# Redesigning a minibinder for a trypsin-like peptidase

The target is a trypsin-like peptidase domain-containing protein from Gammaproteobacteria.

Target sequence: MSQVDQLELYLSSVPLVQIGANSLPSGHASGCLVDYGGKRLLLTVAHATGDNQRWALQVRFDQTLKRTQLVGLGIMNFLASGTLDASHLKRIDFSYVQVPSSTVAFRQEIEIPSNVIKTERTIKVHTPTFEESPDSADLYGFCGMVLPAQEEHFGASYVSGEFRIYENLTFLHRIDDKLVFKLPSDHPGHDQFEGCSGAPILNGAGIPIALVVGGCQETDEIYGLSLATYKVAIDIDVGLV

Starting 67-residue minibinder: GSYDLPLVQFQVDGDGWIRIRAVADSKEESKKALELMRKSLKNADKFKKLEIRKLKNGSYEAIVETL

Structure prediction before any mutation:
């Protein structure tokens, strides 16, 4: 069994913020930044971003400009599948957007109220093949923001929170397009996972194989949306098929 | 090419829907999947200019967009 280290988990997800009608942050989620098919994509889950909301990637606080740098997600892609004989399509809890190939984001530790940046580390841009299968002998992990709070300092508004690392997850089984993982101890309540939706779940080699979609406190389980399941949708969009 | 087909992709830009793409094993299936998705959306009457093409893997793609 192998597990990537905590720093790799810490740098694995990007923060997403929803911009409300009054131009203030009103929601939060996580995403996975990847390079695939010659394009840079932001992967996330559809239930977090919805289909008619304004969302942005929170890149960094810029100490020189005294501003939080945001990159609007723009045109969001959503999926549905089903059977034509039942005249029914089921929406899939996966969404993604192509972003500029220069898009990066950072984990920062900022001293408040001075806004002095104490540390700044680049969040990983992953390079998955979308072909990885879960392995019950492997250990999994992810990092998400919990306890999110809206912050407003020096004319800037951003979402902050406690980043929490979840490690030593084991794969149990699959249900449709969801992978089920077991925590080594009781997982936090639902409100402590609110910002974790869309965070990549990494295998022992540090490869994202799923995105966090939820959990069950009663059974200490985390549910991940299988990325390999939707490789064909990505291949079509990036022109590989 | 028929992986998880029919597969419908749709794009949203802020407040509105801008494209529906349906991929299936035949032209008729791609059109049917497209219409099922279009009927489920509030702005169904805004989609115009149906285009169908064959993809490299042999499947069919039907697309409509808003103007």
């Amino acid at each position: 069994m192998s597990q990537v280290d905590q720093l790799e988990l810490y740098l694995s997800s990007v923060p997403l913020v929803q911009i409300g009608a009054n131009s203030l942050p009103s929601g939060h989620a996580s995403g996975c930044l990847v390079d695939y098919g010659g394009k840079r994509l932001l992967l996330t889950v559809a239930h977090a971003t919805g289909d008619n909301q304004r969302w942005a990637l929170q890149v960094r606080f810029d100490q020189t400009l005294k501003r939080t740098q945001l990159v609007g997600l723009g045109i969001m892609n959503f999926l549905a599948s089903g059977t034509l004989d039942a005249s029914h399509l089921k929406r899939i809890d996966f969404s993604y957007v192509q972003v500029p190939s220069s898009t990066v984001a950072f984990r920062q530790e900022i001293e408040i109220p001075s806004n002095v940046i104490k540390t700044e580390r680049t969040i990983k841009v992953h390079t998955p093949t979308f072909e990885e299968s879960p392995d019950s002998a492997d250990l999994y992990g992810f990092c998400g923001m919990v306890l999110p709070a809206q912050e407003e300092h020096f004319g800037a508004s951003y979402v902050s929170g406690e980043f929490r690392i979840y490690e030593n997850l084991t794969f149990l089984h699959r249900i449709d397009d969801k992978l089920v993982f077991k925590l080594p101890s009781d997982h936090p309540g639902h409100d402590q996972f609110e910002g974790c939706s869309g965070a990549p779940i990494l295998n022992g080699a540090g490869i994202p194989i799923a995105l966090v979609v939820g959990g069950c406190q009663e059974t200490d389980e985390i549910y991940g949306l299988s990325l390999a399941t939707y490789k064909v949708a990505i291949d079509i969009d990036v022109g590989l098929v | 090419g028929s992986y998880d087909l029919p597969l419908v992709q749709f794009q949203v830009d802020g407040d509105g829907w801008i494209r529906i793409r349906a991929v299936a094993d035949s032209k008729e299936e791609s059109k049917k999947a497209l219409e099922l998705m279009r009927k489920s959306l509030k702005n169904a009457d805004k989609f115009k200019k149906l285009e169908i093409r064959k993809l490299k893997n042999g499947s069919y793609e039907a697309i409509v967009e808003t103007l």

Every structure and binding effect described here is a computational prediction, with no measurement behind it.

## Step 1: D25R + K32A

Computed binding stays about level, and the starting sequence remains the working design. Binder position 25, in a loop, has no lasting contact with the target as Asp or Arg. On the binder's first helix, Lys32 rests against target Leu84, which alanine is too short to reach. The salt bridge from binder Arg19 to target Asp237 also disappears, as does the contact between binder Arg21 and target Ile236, so these interactions seem dispensable here.

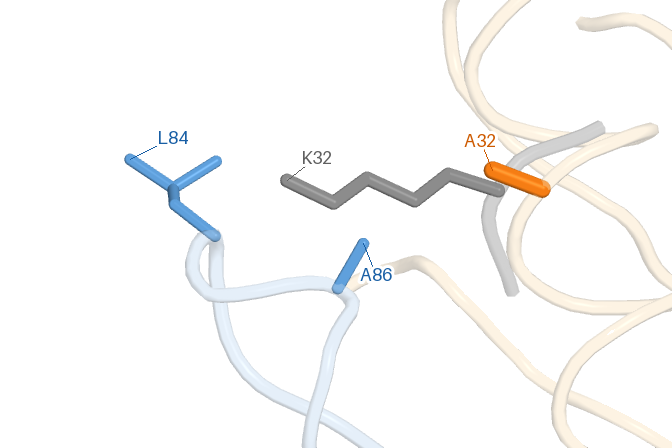
K32A near target Leu84 and Ala86, with the old side chain in gray, the new one in orange and target residues in blue. Each close-up shows one of several predicted models, with close polar atoms joined by dashes; a bond that most other predictions lack is treated as absent in the text.

## Step 2: L36I + K46E

This pair is expected to enhance affinity and becomes the working design. In the binder's first helix, Ile36 meets the same target residues as the leucine it replaces, Ser87 and Leu89. Loop position 46 stays off the target with either charge. The branched isoleucine may fit a little differently, but the contacts do not explain the gain.

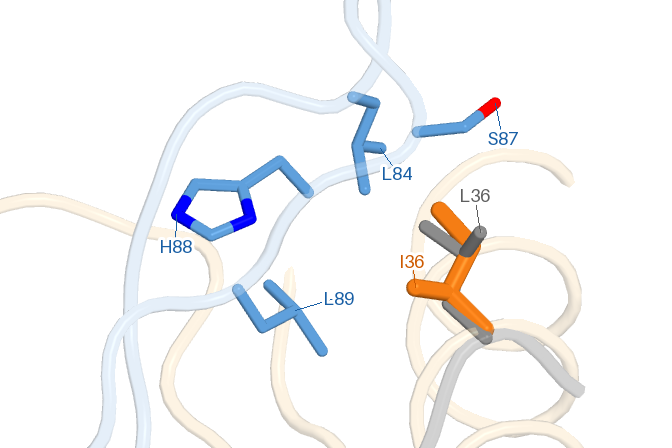
L36I beside target Leu84, Ser87, His88 and Leu89.

## Step 3: Y3T + R19K + A33M

Computed binding goes down sharply, and the replacements are dropped. Tyr3, in the binder's opening loop, lies against target Thr229 and Val232, and threonine reaches neither. On the second strand, Lys19 fails to keep arginine's salt bridge to target Asp237.

Where the binder's helical Ala33 only grazes target Leu84 and Leu89, methionine presses against them and Gly82. Meanwhile, binder Pro6 loses its contact with target Leu84 and its backbone hydrogen bond to target Ser81. The larger side chain may crowd that loop, though no single replacement can be blamed.

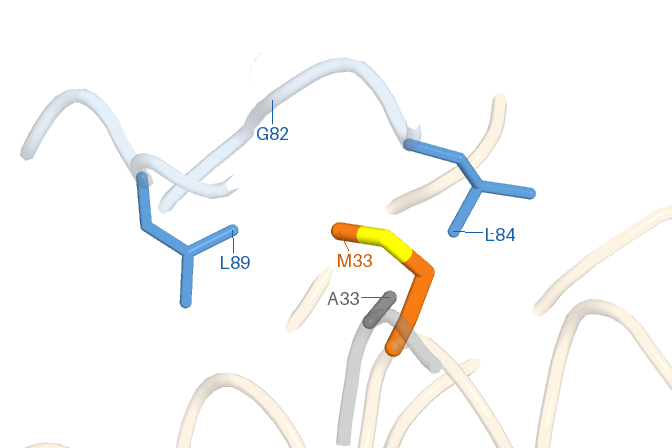
A33M among target Gly82, Leu84 and Leu89.

## Step 4: Q9F + V64G

Predicted affinity rises, making this the new working design. Position 9 lies on the binder's first strand, which pairs with a target strand through backbone hydrogen bonds. Gln9 touches target Asn77 and Leu79 and hydrogen-bonds to Tyr96 and Asp237. Phenylalanine gives up those bonds and settles against target Leu79, Ala233 and Ile236.

Covering this nonpolar patch plausibly outweighs hydrogen bonds that water could also supply. Binder position 64, on the fourth strand, is away from the interface, but its share of the gain is not tested separately.

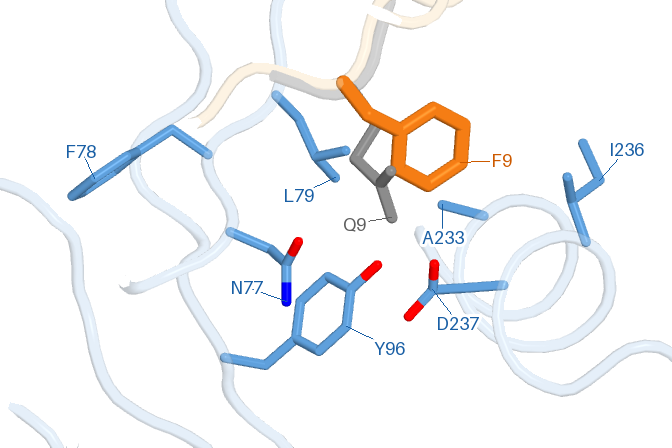
Q9F with target Asn77, Leu79, Tyr96, Ala233, Ile236 and Asp237.

## Step 5: F9E + Q11L + I36V

These replacements are expected to reduce affinity greatly and are discarded. Binder Glu9 hydrogen-bonds to target Asn77 and Tyr96, but abandons Ala233 and Ile236 and brings a negative charge close to Asp237. Lost nonpolar contact combined with repulsion is a likely cost.

Further along the strand, Leu11 still touches target Ile75 and Asn77 but cannot make glutamine's hydrogen bond to the latter. The binder's smaller Val36 keeps target Ser87 and Leu89 while trading Leu84 for His88.

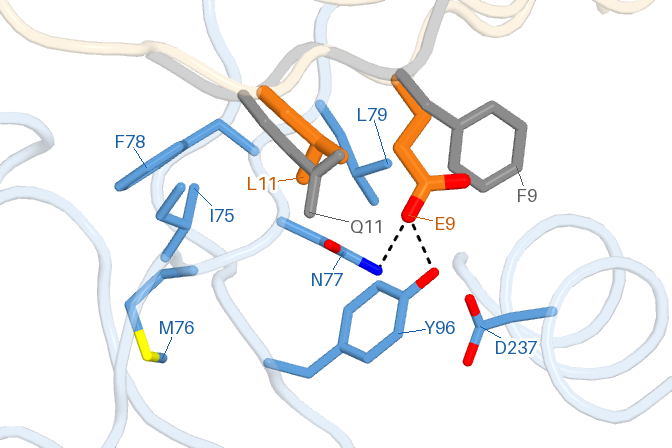
F9E + Q11L near target Ile75, Asn77, Leu79, Tyr96 and Asp237.

## Step 6: L41F + E61Q

Little changes in computed binding, so the working design stands. Binder loop residue 41 only brushes target Arg91, whether leucine or phenylalanine. Residue 61, on the binder's fourth strand, is similarly distant from target Ile236 with or without its charge. Both appear too peripheral for these replacements to matter much.

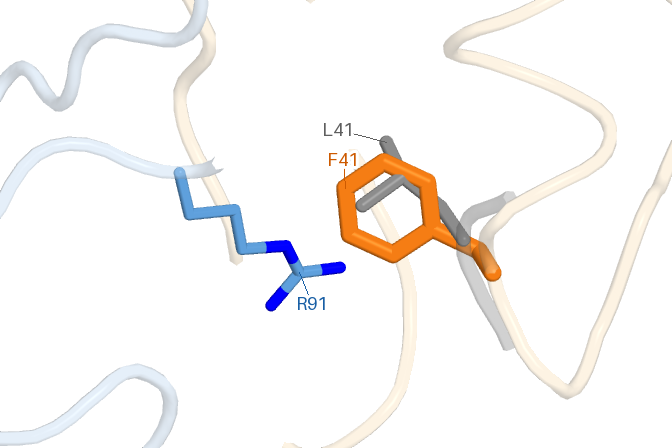
L41F near target Arg91.

## Step 7: F9K + R21E + L55M

Affinity is expected to hold roughly steady, and the set is not adopted. Binder Lys9 loses target Ala233 and Ile236, but lies along Asn77 and Leu79 and forms a salt bridge with Asp237. On the binder's second strand, Glu21 exchanges arginine's salt bridge to that same aspartate for a clash of like charges. Met55, on the third strand, preserves leucine's contact with target Ile236.

One reading is that Lys9 takes over the job of pairing with the target's negative charge, offsetting the losses.

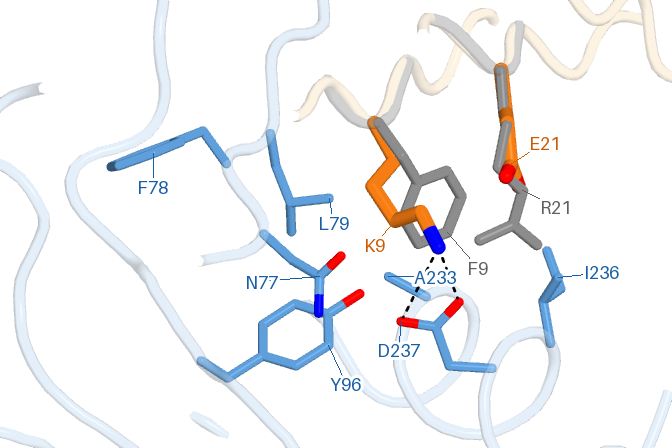
F9K + R21E around target Asn77, Leu79, Ala233, Ile236 and Asp237.

## Step 8: L5H + W17L + E61I

Computed binding goes up, and all three replacements enter the working design. Binder loop residue 5 skims target Gly82 before and after, just as residue 61 skims target Ile236. On the binder's second strand, Leu17 gives up tryptophan's contact with target Ile75.

Elsewhere, the hydrogen bond to target Asn77 passes from binder Gln11 to Arg21. Isoleucine generally suits strands and might steady the binder's sheet, but the contacts offer no clear explanation.

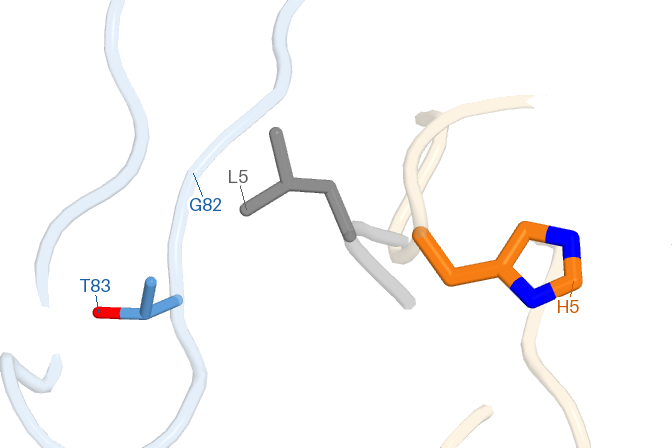
L5H beside target Gly82 and Thr83.

## Step 9: R21E + L55A

The pair is expected to reduce affinity and is set aside. Binder Arg21 hydrogen-bonds to target Asn77 and forms a salt bridge with Asp237, while glutamate does neither. Shortening binder Leu55 to alanine removes its contacts with target Ile236 and Val241.

Unlike in step 7, there is no Lys9 to pair with the aspartate and no long side chain at position 55. Either difference could explain why R21E now accompanies a loss.

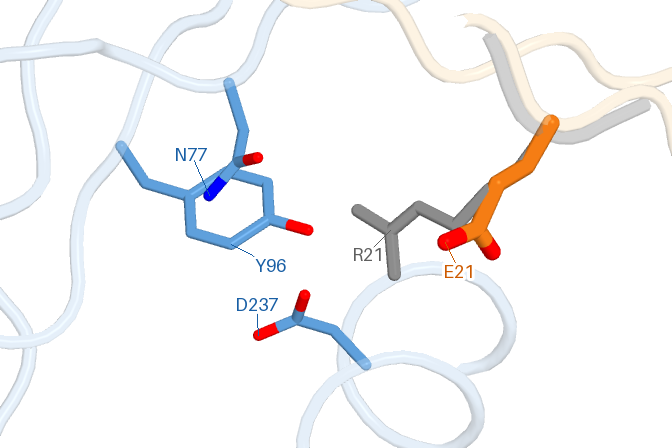
R21E near target Asn77, Tyr96 and Asp237.

## Step 10: Y3G + Q11Y

A steep fall in computed binding leaves the working design as it is. Glycine removes the binder ring that lies on target Val232. Binder Tyr11 retains glutamine's contact with target Ile75 but loses Asn77. Binder Pro6 and Val12 also slip away from target Gly82 and Asp51, respectively, suggesting a disturbance at both ends of the first strand.

This is another large loss involving Tyr3, although again it is not replaced alone.

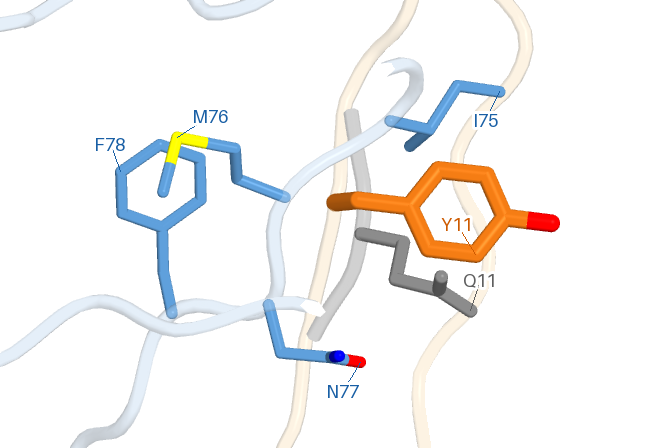
Q11Y beside target Ile75, Met76, Asn77 and Phe78.

## Step 11: R21P + K56E

Predicted affinity drops heavily, and neither replacement is kept. The binder cannot be placed reliably on the target, so its new contacts are unknown. In the working design, Arg21 engages target Asn77 and Asp237, and loop residue Lys56 touches target Val241. Proline lacks both arginine's charge and the backbone NH used in strand pairing, so it may disrupt the binder's sheet itself.

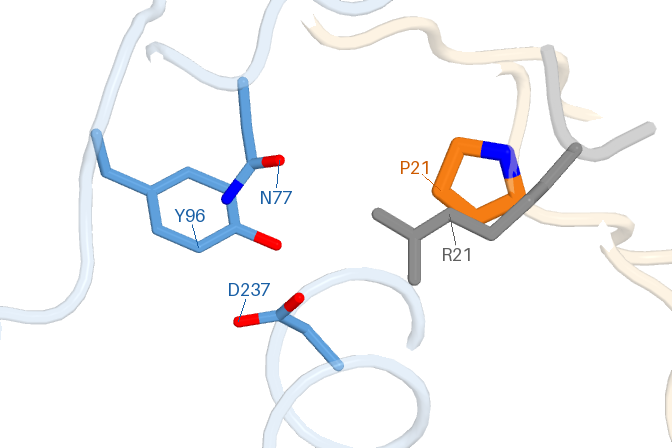
R21P with target Asn77, Tyr96 and Asp237.

## Step 12: V8T + D13E + I61E

Here computed binding goes down by a wide margin, and the set is rejected. On the binder's first strand, Thr8 keeps valine's backbone hydrogen bond to target Ala80 and its contact with Leu89, but no longer nestles against Ala80. A hydroxyl is probably a poor substitute for a methyl in this nonpolar spot.

Binder Asp13 rests on target Ile75, whereas Glu13 only grazes it and Asn52. Restoring binder Glu61 undoes part of step 8, with target Ile236 still at the edge of its reach. Binder Arg21 also yields its hydrogen bond with target Asn77 to Gln11.

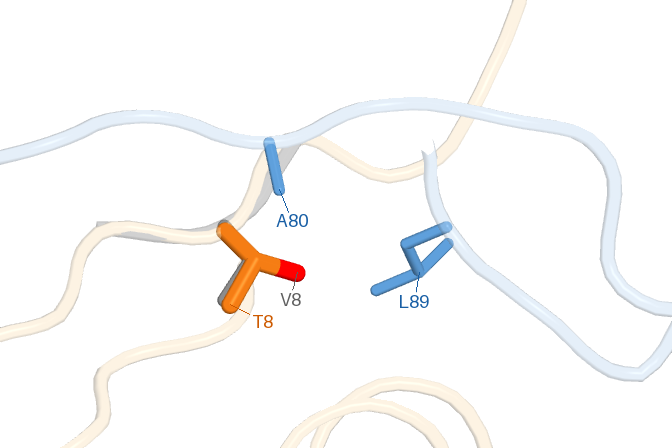
V8T between target Ala80 and Leu89.

## Step 13: F10Y + E29D + A33S

No appreciable change in affinity is predicted, and the working design carries on. Binder Tyr10 keeps phenylalanine's backbone hydrogen bond to target Phe78 and its contacts with Phe78 and Leu79. It loses target Arg91, which gains a backbone hydrogen bond with binder Ser40.

On the binder's helix, Asp29 still touches target Leu84, and Ser33, like alanine, just brushes target Leu84 and Leu89. These conservative replacements seem to preserve the fit.

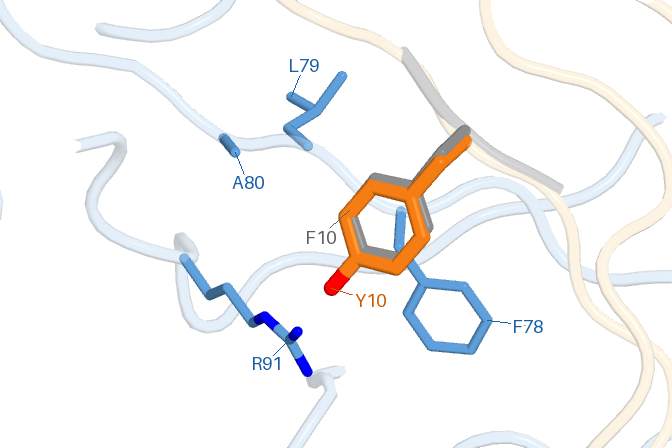
F10Y with target Phe78, Leu79, Ala80 and Arg91.

## Step 14: P6K + L7F + L41E

Computed binding goes down, so these replacements go no further. Binder Lys6 retains target Leu84 but loses proline's contact with Gly82 and the backbone hydrogen bond to Ser81. Next door, Phe7 extends leucine's contact with target Ala233 to Ser81, Tyr230 and Val232, while binder Tyr3 leaves Val232. Binder Glu41 gains a salt bridge with target Arg91.

Added contacts evidently need not help, perhaps because the binder's opening loop loses its seating.

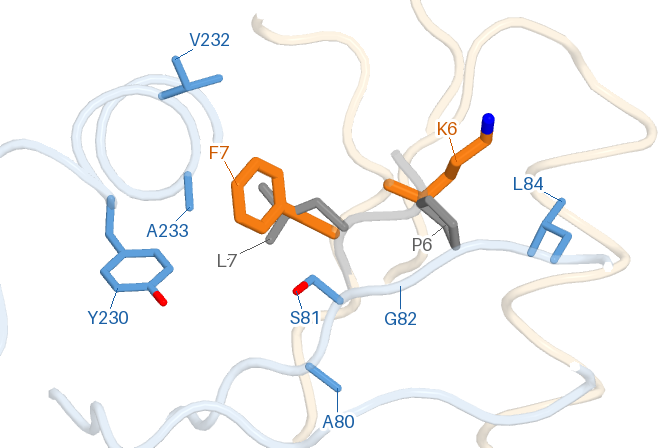
L7F + P6K near target Ser81, Gly82, Leu84, Tyr230, Val232 and Ala233.

## Step 15: P6L + E29Q

Expected affinity is essentially unchanged, and the working design is retained. Binder Leu6 swaps proline's backbone hydrogen bond to target Ser81 for one to Gly82, and touches Gly82, Thr83, Leu84 and Leu89. Binder Gln29 keeps glutamate's contact with target Leu84.

Leucine may anchor the loop in a way lysine cannot. Binder Tyr3 again leaves target Val232, so that contact alone is unlikely to explain the earlier large losses.

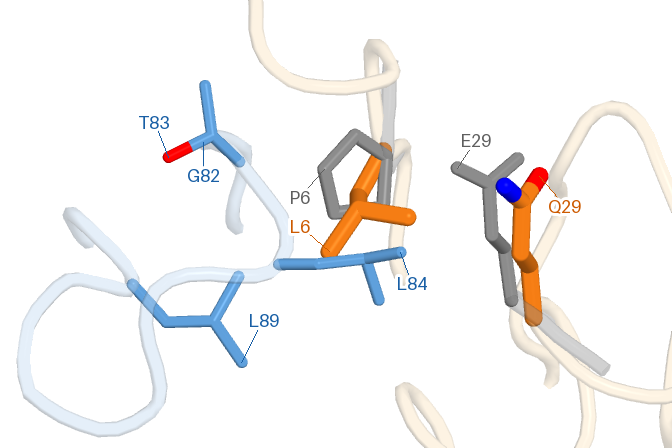
P6L + E29Q near target Gly82, Thr83, Leu84 and Leu89.

## The final design

The best design comes from step 8 and carries L5H + Q9F + W17L + L36I + K46E + E61I + V64G. Its computed binding is far above the starting design's, and its interface is predicted with confidence.

Final sequence: GSYDHPLVFFQVDGDGLIRIRAVADSKEESKKALEIMRKSLKNADEFKKLEIRKLKNGSYIAIGETL

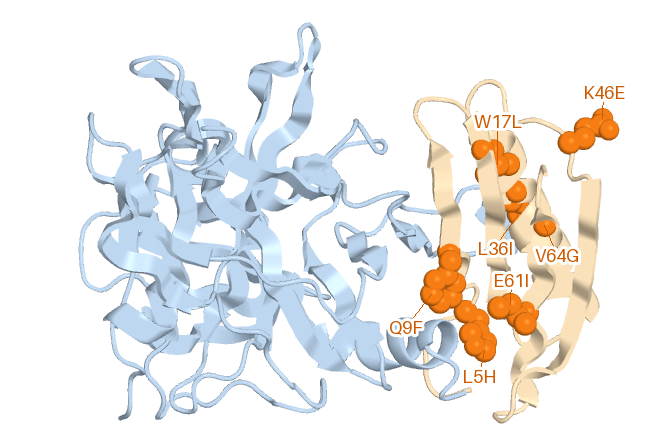
The final complex, with the target in pale blue, the binder in pale orange and side chains that differ from the start as orange spheres.

## What this target wants

The predictions favor a binder strand paired with the target's strand, with backbone hydrogen bonds from binder Val8 to target Ala80 and from binder Phe10 to target Phe78. Position 8 appears to want a nonpolar side chain, and position 10 accepts either phenylalanine or tyrosine. Between them, Phe9 covers target Leu79, Ala233 and Ile236.

Target Asp237 seems to prefer a positive partner, supplied by binder Arg21 or alternatively Lys9. Nonpolar side chains suit the flanks: binder Pro6 or Leu6 against target Leu84, binder Ile36 against target Leu89, and binder Leu55 or Met55 against target Ile236. Binder Tyr3 and Gln11 are worth retaining, and position 33 is safest small.

The models argue against an uncompensated acid near target Asp237, proline at binder position 21, a polar residue at 8 and a shortened side chain at 55. Because replacements always come in groups, each of these preferences remains an inference.